A nanobody against a rhodanese-like protein from Niabella

The starting design is a nanobody modelled against a rhodanese-like domain-containing protein from Niabella, whose sequence here may cover just one domain. Residues are numbered sequentially along each chain, not by an antibody scheme.

Target: MTALGIEAFSQFAEQGLTIIDIRSTELLKQGFIKGSISLGSPAIFGAQIGTLSGFSLSSGFSPVLLVGDAVQDFEPFLQQLPNGSNNWVKGYLEGGFNAWEKAGGAVDLIIDVEVDELIMDIPFDENLVIMDIRPAVNFGNGHLKDAVSLPLAQINDPLRISAIEENDNLYIVGENDDAAFLAATILKKQDIHNLRVVLGGWEVIQSEKKAQIVKEPGMLN

Starting nanobody: QVQLQESGGGLVQAGGSLRLSCAASGITLSDFNAAWYRQTPGKQRERIAIIYVDGDIDYVDSVKGRFTISRDDAKNTMYLQMNSLIPEDTAVYYCNLAAPILLPGTEFWGRGTQVTVSS

A model of the two together, with the target as the first chain:
Amino acid sequence: MTALGIEAFSQFAEQGLTIIDIRSTELLKQGFIKGSISLGSPAIFGAQIGTLSGFSLSSGFSPVLLVGDAVQDFEPFLQQLPNGSNNWVKGYLEGGFNAWEKAGGAVDLIIDVEVDELIMDIPFDENLVIMDIRPAVNFGNGHLKDAVSLPLAQINDPLRISAIEENDNLYIVGENDDAAFLAATILKKQDIHNLRVVLGGWEVIQSEKKAQIVKEPGMLN
Amino acid sequence: QVQLQESGGGLVQAGGSLRLSCAASGITLSDFNAAWYRQTPGKQRERIAIIYVDGDIDYVDSVKGRFTISRDDAKNTMYLQMNSLIPEDTAVYYCNLAAPILLPGTEFWGRGTQVTVSS
Repeated sequence: MTALGIEAFSQFAEQGLTIIDIRSTELLKQGFIKGSISLGSPAIFGAQIGTLSGFSLSSGFSPVLLVGDAVQDFEPFLQQLPNGSNNWVKGYLEGGFNAWEKAGGAVDLIIDVEVDELIMDIPFDENLVIMDIRPAVNFGNGHLKDAVSLPLAQINDPLRISAIEENDNLYIVGENDDAAFLAATILKKQDIHNLRVVLGGWEVIQSEKKAQIVKEPGMLN
Repeated sequence: QVQLQESGGGLVQAGGSLRLSCAASGITLSDFNAAWYRQTPGKQRERIAIIYVDGDIDYVDSVKGRFTISRDDAKNTMYLQMNSLIPEDTAVYYCNLAAPILLPGTEFWGRGTQVTVSS
């Protein structure tokens, strides 16, 4: 796998290659390359890189750029790629995110909140929108009252994105943090910045006694 | 060279059925969000059905219950089954593939196939 200096890495990014940040969500919270997409564990990398990228074993595609920390072990992530897909990665940033910062590269942030903070805010924020990025079938089987379903695989659909209003205070609910931060970075890349990730996601929400959980048959609409 | 080829259009009486096909070459159709659009003269192109990469399907209200989108990955072909056709369904129908989440802005269009519904 090719190590890229800051200049070559930036040139590929300017040509339109997507930057995938494979650092943990704990590191991503402290800052990430503006416009990069979070795939912060080998598990979510393996589950999402093919589906979300349109990469195929047999058809044309655009490879991605990777960024890790300065001592990143890439092997657990590369092992998630199918055989014959080694050309999915153009290269990685030598020195990782620290090299980007040192070079003065643009950095972005994502605000996060705890589940109990979300629940306390609901009655006092008329612009609060709970955006559930879990699969539609999981949403139909149970979700927070008044949550809006926007599954991760559909988040780039212009018709779905156009429904997000500038004043909407988005609270992103995923299955877990990896999924929520992935969704948040996709939205920020599309210039949707008024958002918060709900830490712990659906796993924590299900155990929260104050959470109002409902089922909605209209998910198939 | 990416190509999308629609077929199955034609003239049909009201109440009839047609099945449109969109065969893809040079690209794997299941890697994309796949959709059918239609356009009547003097109006903007309208998306009427979509099948997302996750397999979820959505329709515009005017075709729900009458039209069915489907995909055959082995044939690299998308279909639109159109039942209970009405004259208002008369349009040029286009297939569309749009890049999934991580590759925004890439999309492909077919040349279109005419559907004419006579009363």

The nanobody sits on two patches. At the more polar one, its framework residue R47 forms a salt bridge with target D157 and lies against L159. In CDR2, Y52 rests on target Q154 and D157 and hydrogen bonds to the latter, D54 touches target A153, and D56 hydrogen bonds to target Q154. At the greasier patch, CDR3 sets I101 against target L52, L152 and I186, with L102 alongside.

Every structure and outcome here comes from computer prediction, not from an experiment. Each candidate is built on and compared with the reference, the best design so far.

The first candidate is L102G/L103F, in CDR3. L102 lies against target L52 and S53 and makes a backbone hydrogen bond to T18, while L103 only grazes target T18, F55 and S62. The pair is expected to reduce affinity. The nanobody shifts: G102 bonds through its backbone to target N156, and F103 takes over the bond to T18 and meets target I37, N156, I186, K189 and Q190. Glycine may loosen the loop and cost it an anchor, though the two effects cannot be separated.

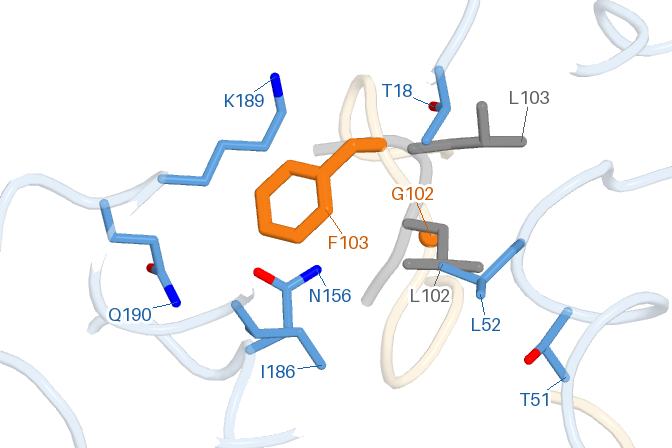
L102G/L103F near target T18, L52, N156 and I186, with old side chains gray, new ones orange and target residues blue. In every panel, a dashed line is a polar contact in that particular model; only those that persist from model to model count as bonds in the text.

I101A/L102Q changes both CDR3 leucine-type side chains that rest on target L52. It is expected to reduce affinity sharply. The model finds no convincing placement for the nanobody, plausibly because shrinking one hydrophobic residue and making its neighbor polar leaves little to bury.

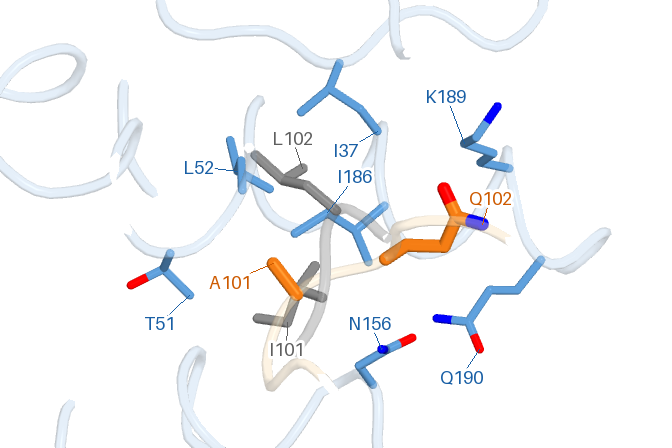
I101A/L102Q near target I37, L52 and I186.

D54N/L102V removes a CDR2 charge beside target A153 and shortens the side chain on target L52 and S53. Affinity is expected to fall. Both new residues keep the old contacts, but the pose shifts and binder D31 meets target L57. The contacts do not explain the loss.

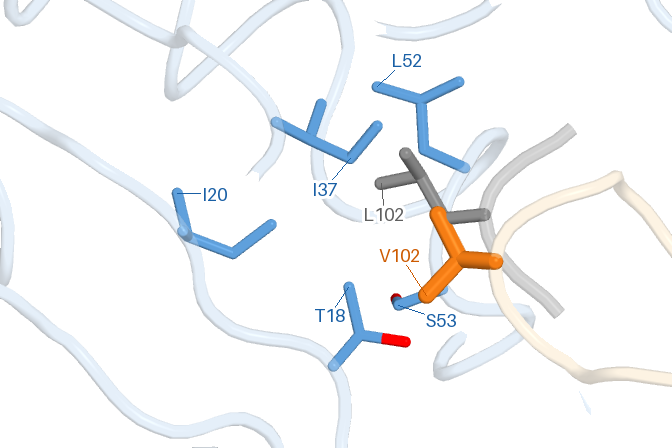
L102V near target T18, L52 and S53.

L103E puts an acid in place of the leucine that brushes target T18, F55 and S62. This swap is expected to reduce affinity. The glutamate finds no lasting partner, and a charge is probably a poor match for this largely nonpolar neighborhood.

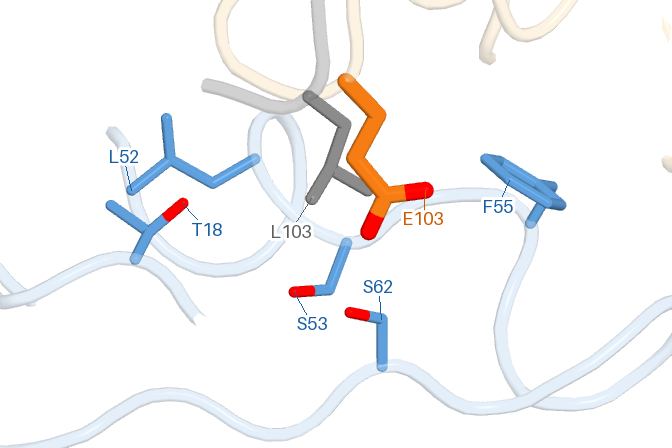
L103E near target T18, L52, F55 and S62.

D31S/D54Y replaces a CDR1 aspartate that skims target G54 and F55, and the CDR2 aspartate against target A153. A large drop in affinity is expected. No reliable pose emerges. Tyrosine might be too bulky beside A153, but either swap could be responsible.

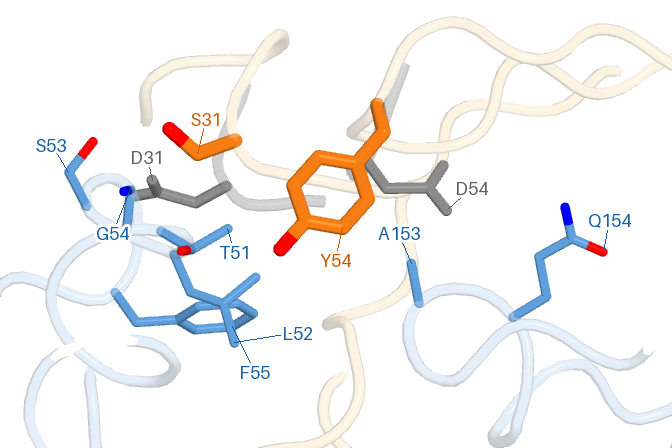
D31S/D54Y near target G54, F55, A153 and Q154.

D56K reverses the charge of the CDR2 residue that hydrogen bonds to target Q154. It is expected to reduce affinity. The bond disappears, the pose moves, and the lysine lies close to target R160. Repulsion between the two positive charges is a likely cause.

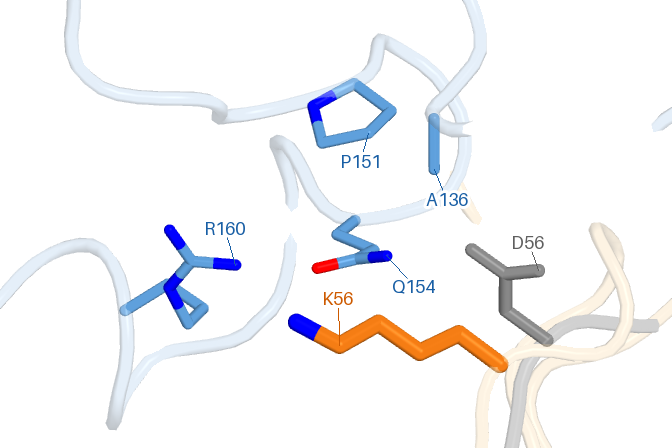
D56K near target Q154 and R160.

D31F/L103F places aromatic rings at two positions that make only glancing contact around target F55. The pair is expected to enhance affinity, and it becomes the reference. F31 lies on target T51 and G54, and F103 settles against target L52, F61 and V64. Nearby, binder T28 reaches target G54 and binder A99 reaches F61, although L102 leaves target L52. The rings probably bury surface that was poorly covered. L103F also appeared in the first candidate, where it met different residues, so its setting seems to matter.

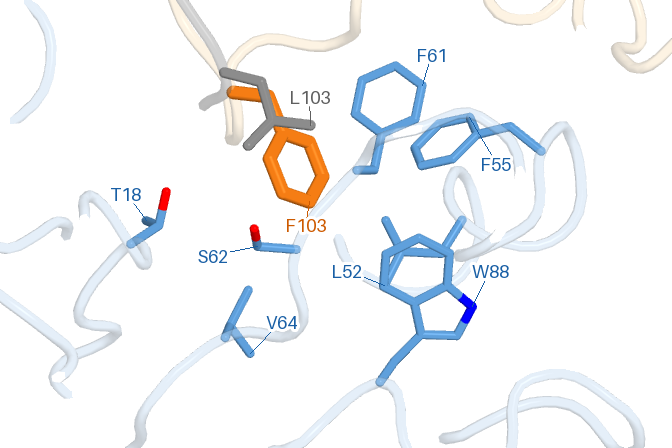
L103F near target L52, F61 and V64.

D56Y/A98F replaces the aspartate bonded to target Q154 and a CDR3 alanine with no consistent contact. Affinity is expected to rise, and both swaps are carried forward. F98 lies across target N156, D157 and P158, whereas Y56 only brushes Q154. Binder N33 gains a hydrogen bond to the backbone of target A153, and binder V2 replaces A99 and F103 on target F61. The new surface covered by F98 is a plausible explanation, though neither swap is tried alone.

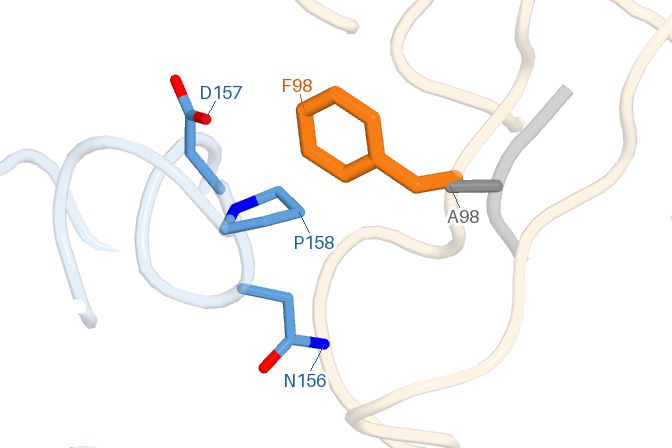
A98F near target N156, D157 and P158.

Y52F removes just the hydroxyl from the CDR2 tyrosine that rests on target Q154 and D157 and hydrogen bonds to D157. The change is expected to reduce affinity. The ring keeps both contacts, but its hydrogen bond is gone, as is the one from binder N33 to target A153. The hydroxyl thus appears to matter in its own right.

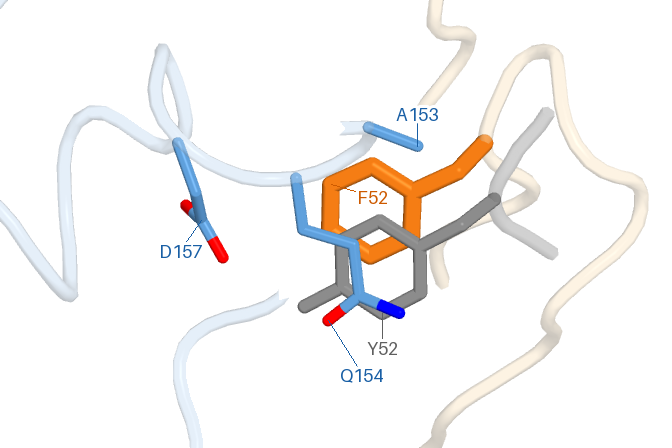
Y52F near target A153, Q154 and D157.

In F31M/P100L, the outgoing phenylalanine covers target T51, S53 and G54, and the outgoing CDR3 proline makes a backbone hydrogen bond to target N156. Affinity is expected to fall steeply. M31 touches only target G50, and L100 leans on target L52 and N156 without that bond. Binder T28 also loses its backbone pairing with target G54. Trading a flat ring and a rigid proline for flexible chains may unsettle both loops.

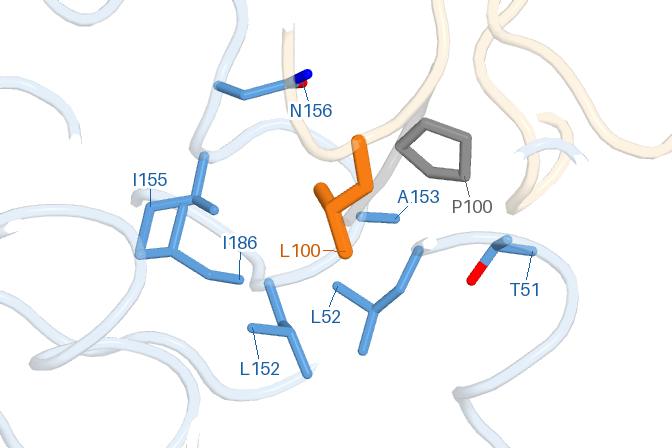
P100L near target T51, L52 and N156.

T106M lengthens a CDR3 residue that just reaches target F61. It is expected to enhance affinity and joins the reference. M106 rests on target F55, while binder F103 gains target T18 and V64, and binder L102 moves from target I20 to L39. Methionine's long, pliable side chain suits an aromatic face and probably reaches surface that threonine cannot.

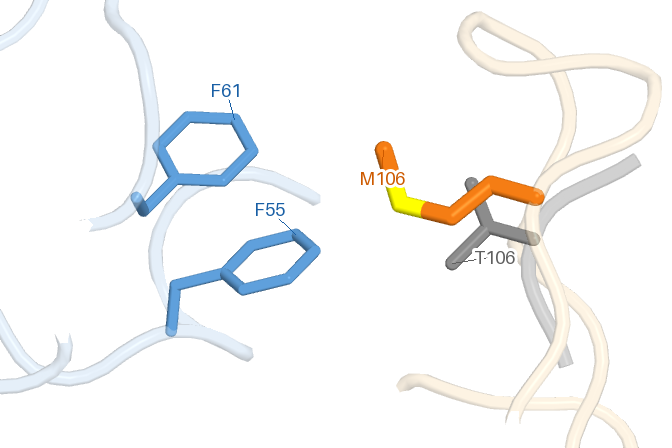
T106M near target F55 and F61.

Y52N exchanges the tyrosine on target Q154 and D157 for a small amide. This is expected to reduce affinity greatly. N52 scarcely reaches Q154, the nanobody shifts, and CDR1 residues I27 and T28 lose contacts with target G54. Taken with Y52F, this suggests that the position needs both the ring and its hydroxyl.

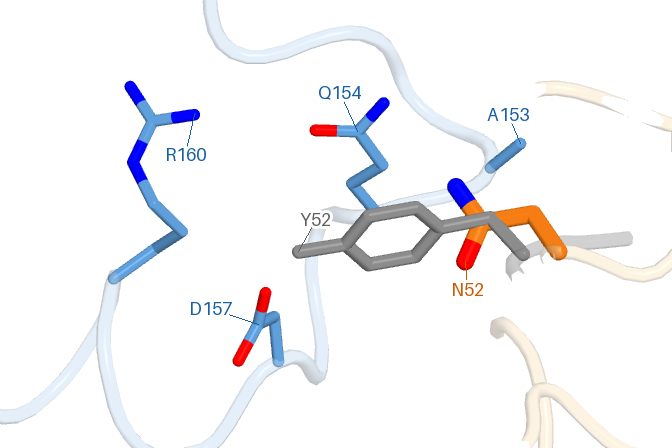
Y52N near target Q154 and D157.

F31W/Y56H enlarges the ring that now spans target G50, T51, S53 and G54, and replaces a tyrosine lightly touching target Q154 and M219. A large loss of affinity is expected. W31 contacts only target G54 and F55, and H56 has no stable partner. Binder I27 comes off the target's G54 and F55, and T28 loses its backbone bond. Tryptophan may be too large to let CDR1 lie close, though the histidine could contribute.

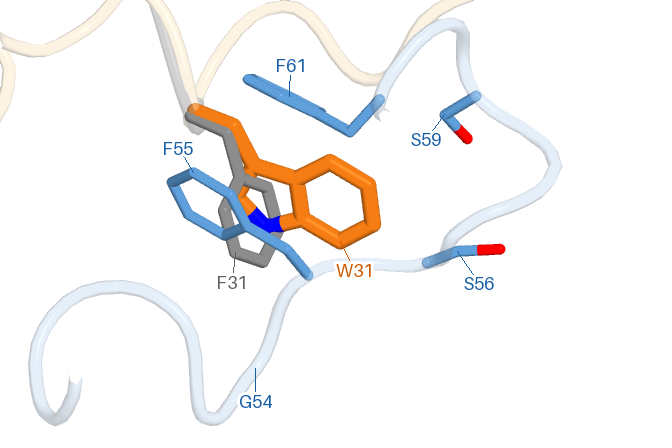
F31W near target G54, F55 and F61, with the old binder overlaid on the new pose.

F108Q puts a polar side chain in place of the CDR3 phenylalanine against target F55. The swap is expected to reduce affinity substantially. Q108 makes no persistent contact, and binder T28, L102 and P104 lose their packing on target G54, L39 and I186, respectively. The ring-to-ring contact probably helps position the loops as well as burying surface.

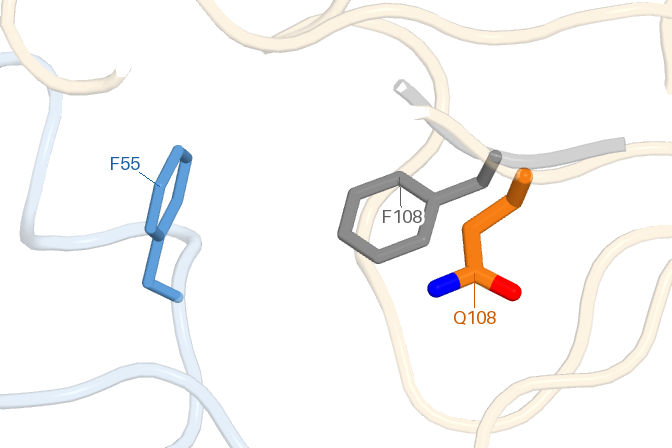
F108Q near target F55.

A99G removes the methyl from a CDR3 residue whose backbone hydrogen bonds to target N156. Affinity is expected to stay about the same, so the reference stands. Glycine keeps the bond, and a few contacts elsewhere come and go. This position seems to work mainly through its main chain.

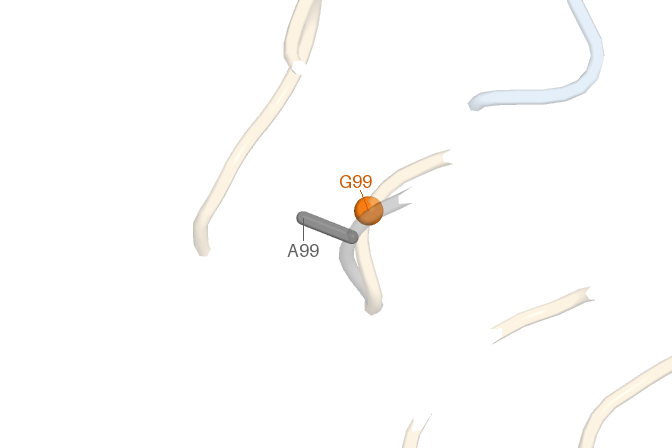
A99G, with no target residue close enough to be drawn.

The best design overall is therefore the T106M candidate, carrying D31F/D56Y/A98F/L103F/T106M. Its modelled interface is confident, and it is expected to bind far more tightly than the start.

Final nanobody: QVQLQESGGGLVQAGGSLRLSCAASGITLSFFNAAWYRQTPGKQRERIAIIYVDGYIDYVDSVKGRFTISRDDAKNTMYLQMNSLIPEDTAVYYCNLFAPILFPGMEFWGRGTQVTVSS

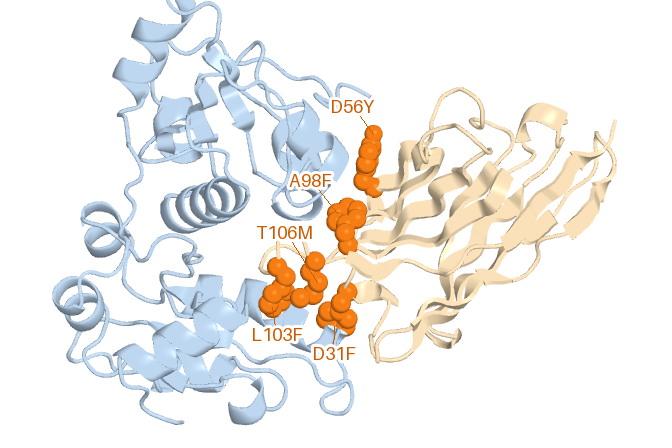
The final complex, with the target pale blue, the nanobody pale orange and side chains that differ from the start as orange spheres.

The predictions favor a binder that covers the target's stretch from G50 to F55, and neighboring F61 and V64, with nonpolar side chains. That means phenylalanine at binder positions 31, 103 and 108 and methionine at 106, with CDR1 close enough for T28 to pair with the backbone of target G54. They also favor keeping I101 and L102 against the target's aliphatic residues, and the backbone bonds from binder positions 99 to 101 to target N156. Around target D157, the favored arrangement is tyrosine at binder 52, the R47 salt bridge and phenylalanine at 98. Support is clearest for positions 52, 106 and 108, where single swaps isolate the effect.

The predictions disfavor an acid at binder 103, a polar amide at 108, a positive charge at 56 near target R160, and loss of the hydroxyl or ring at 52. Paired swaps add a less certain warning against shrinking 101 or 102, replacing P100 or D54, or exchanging F31 for methionine or tryptophan.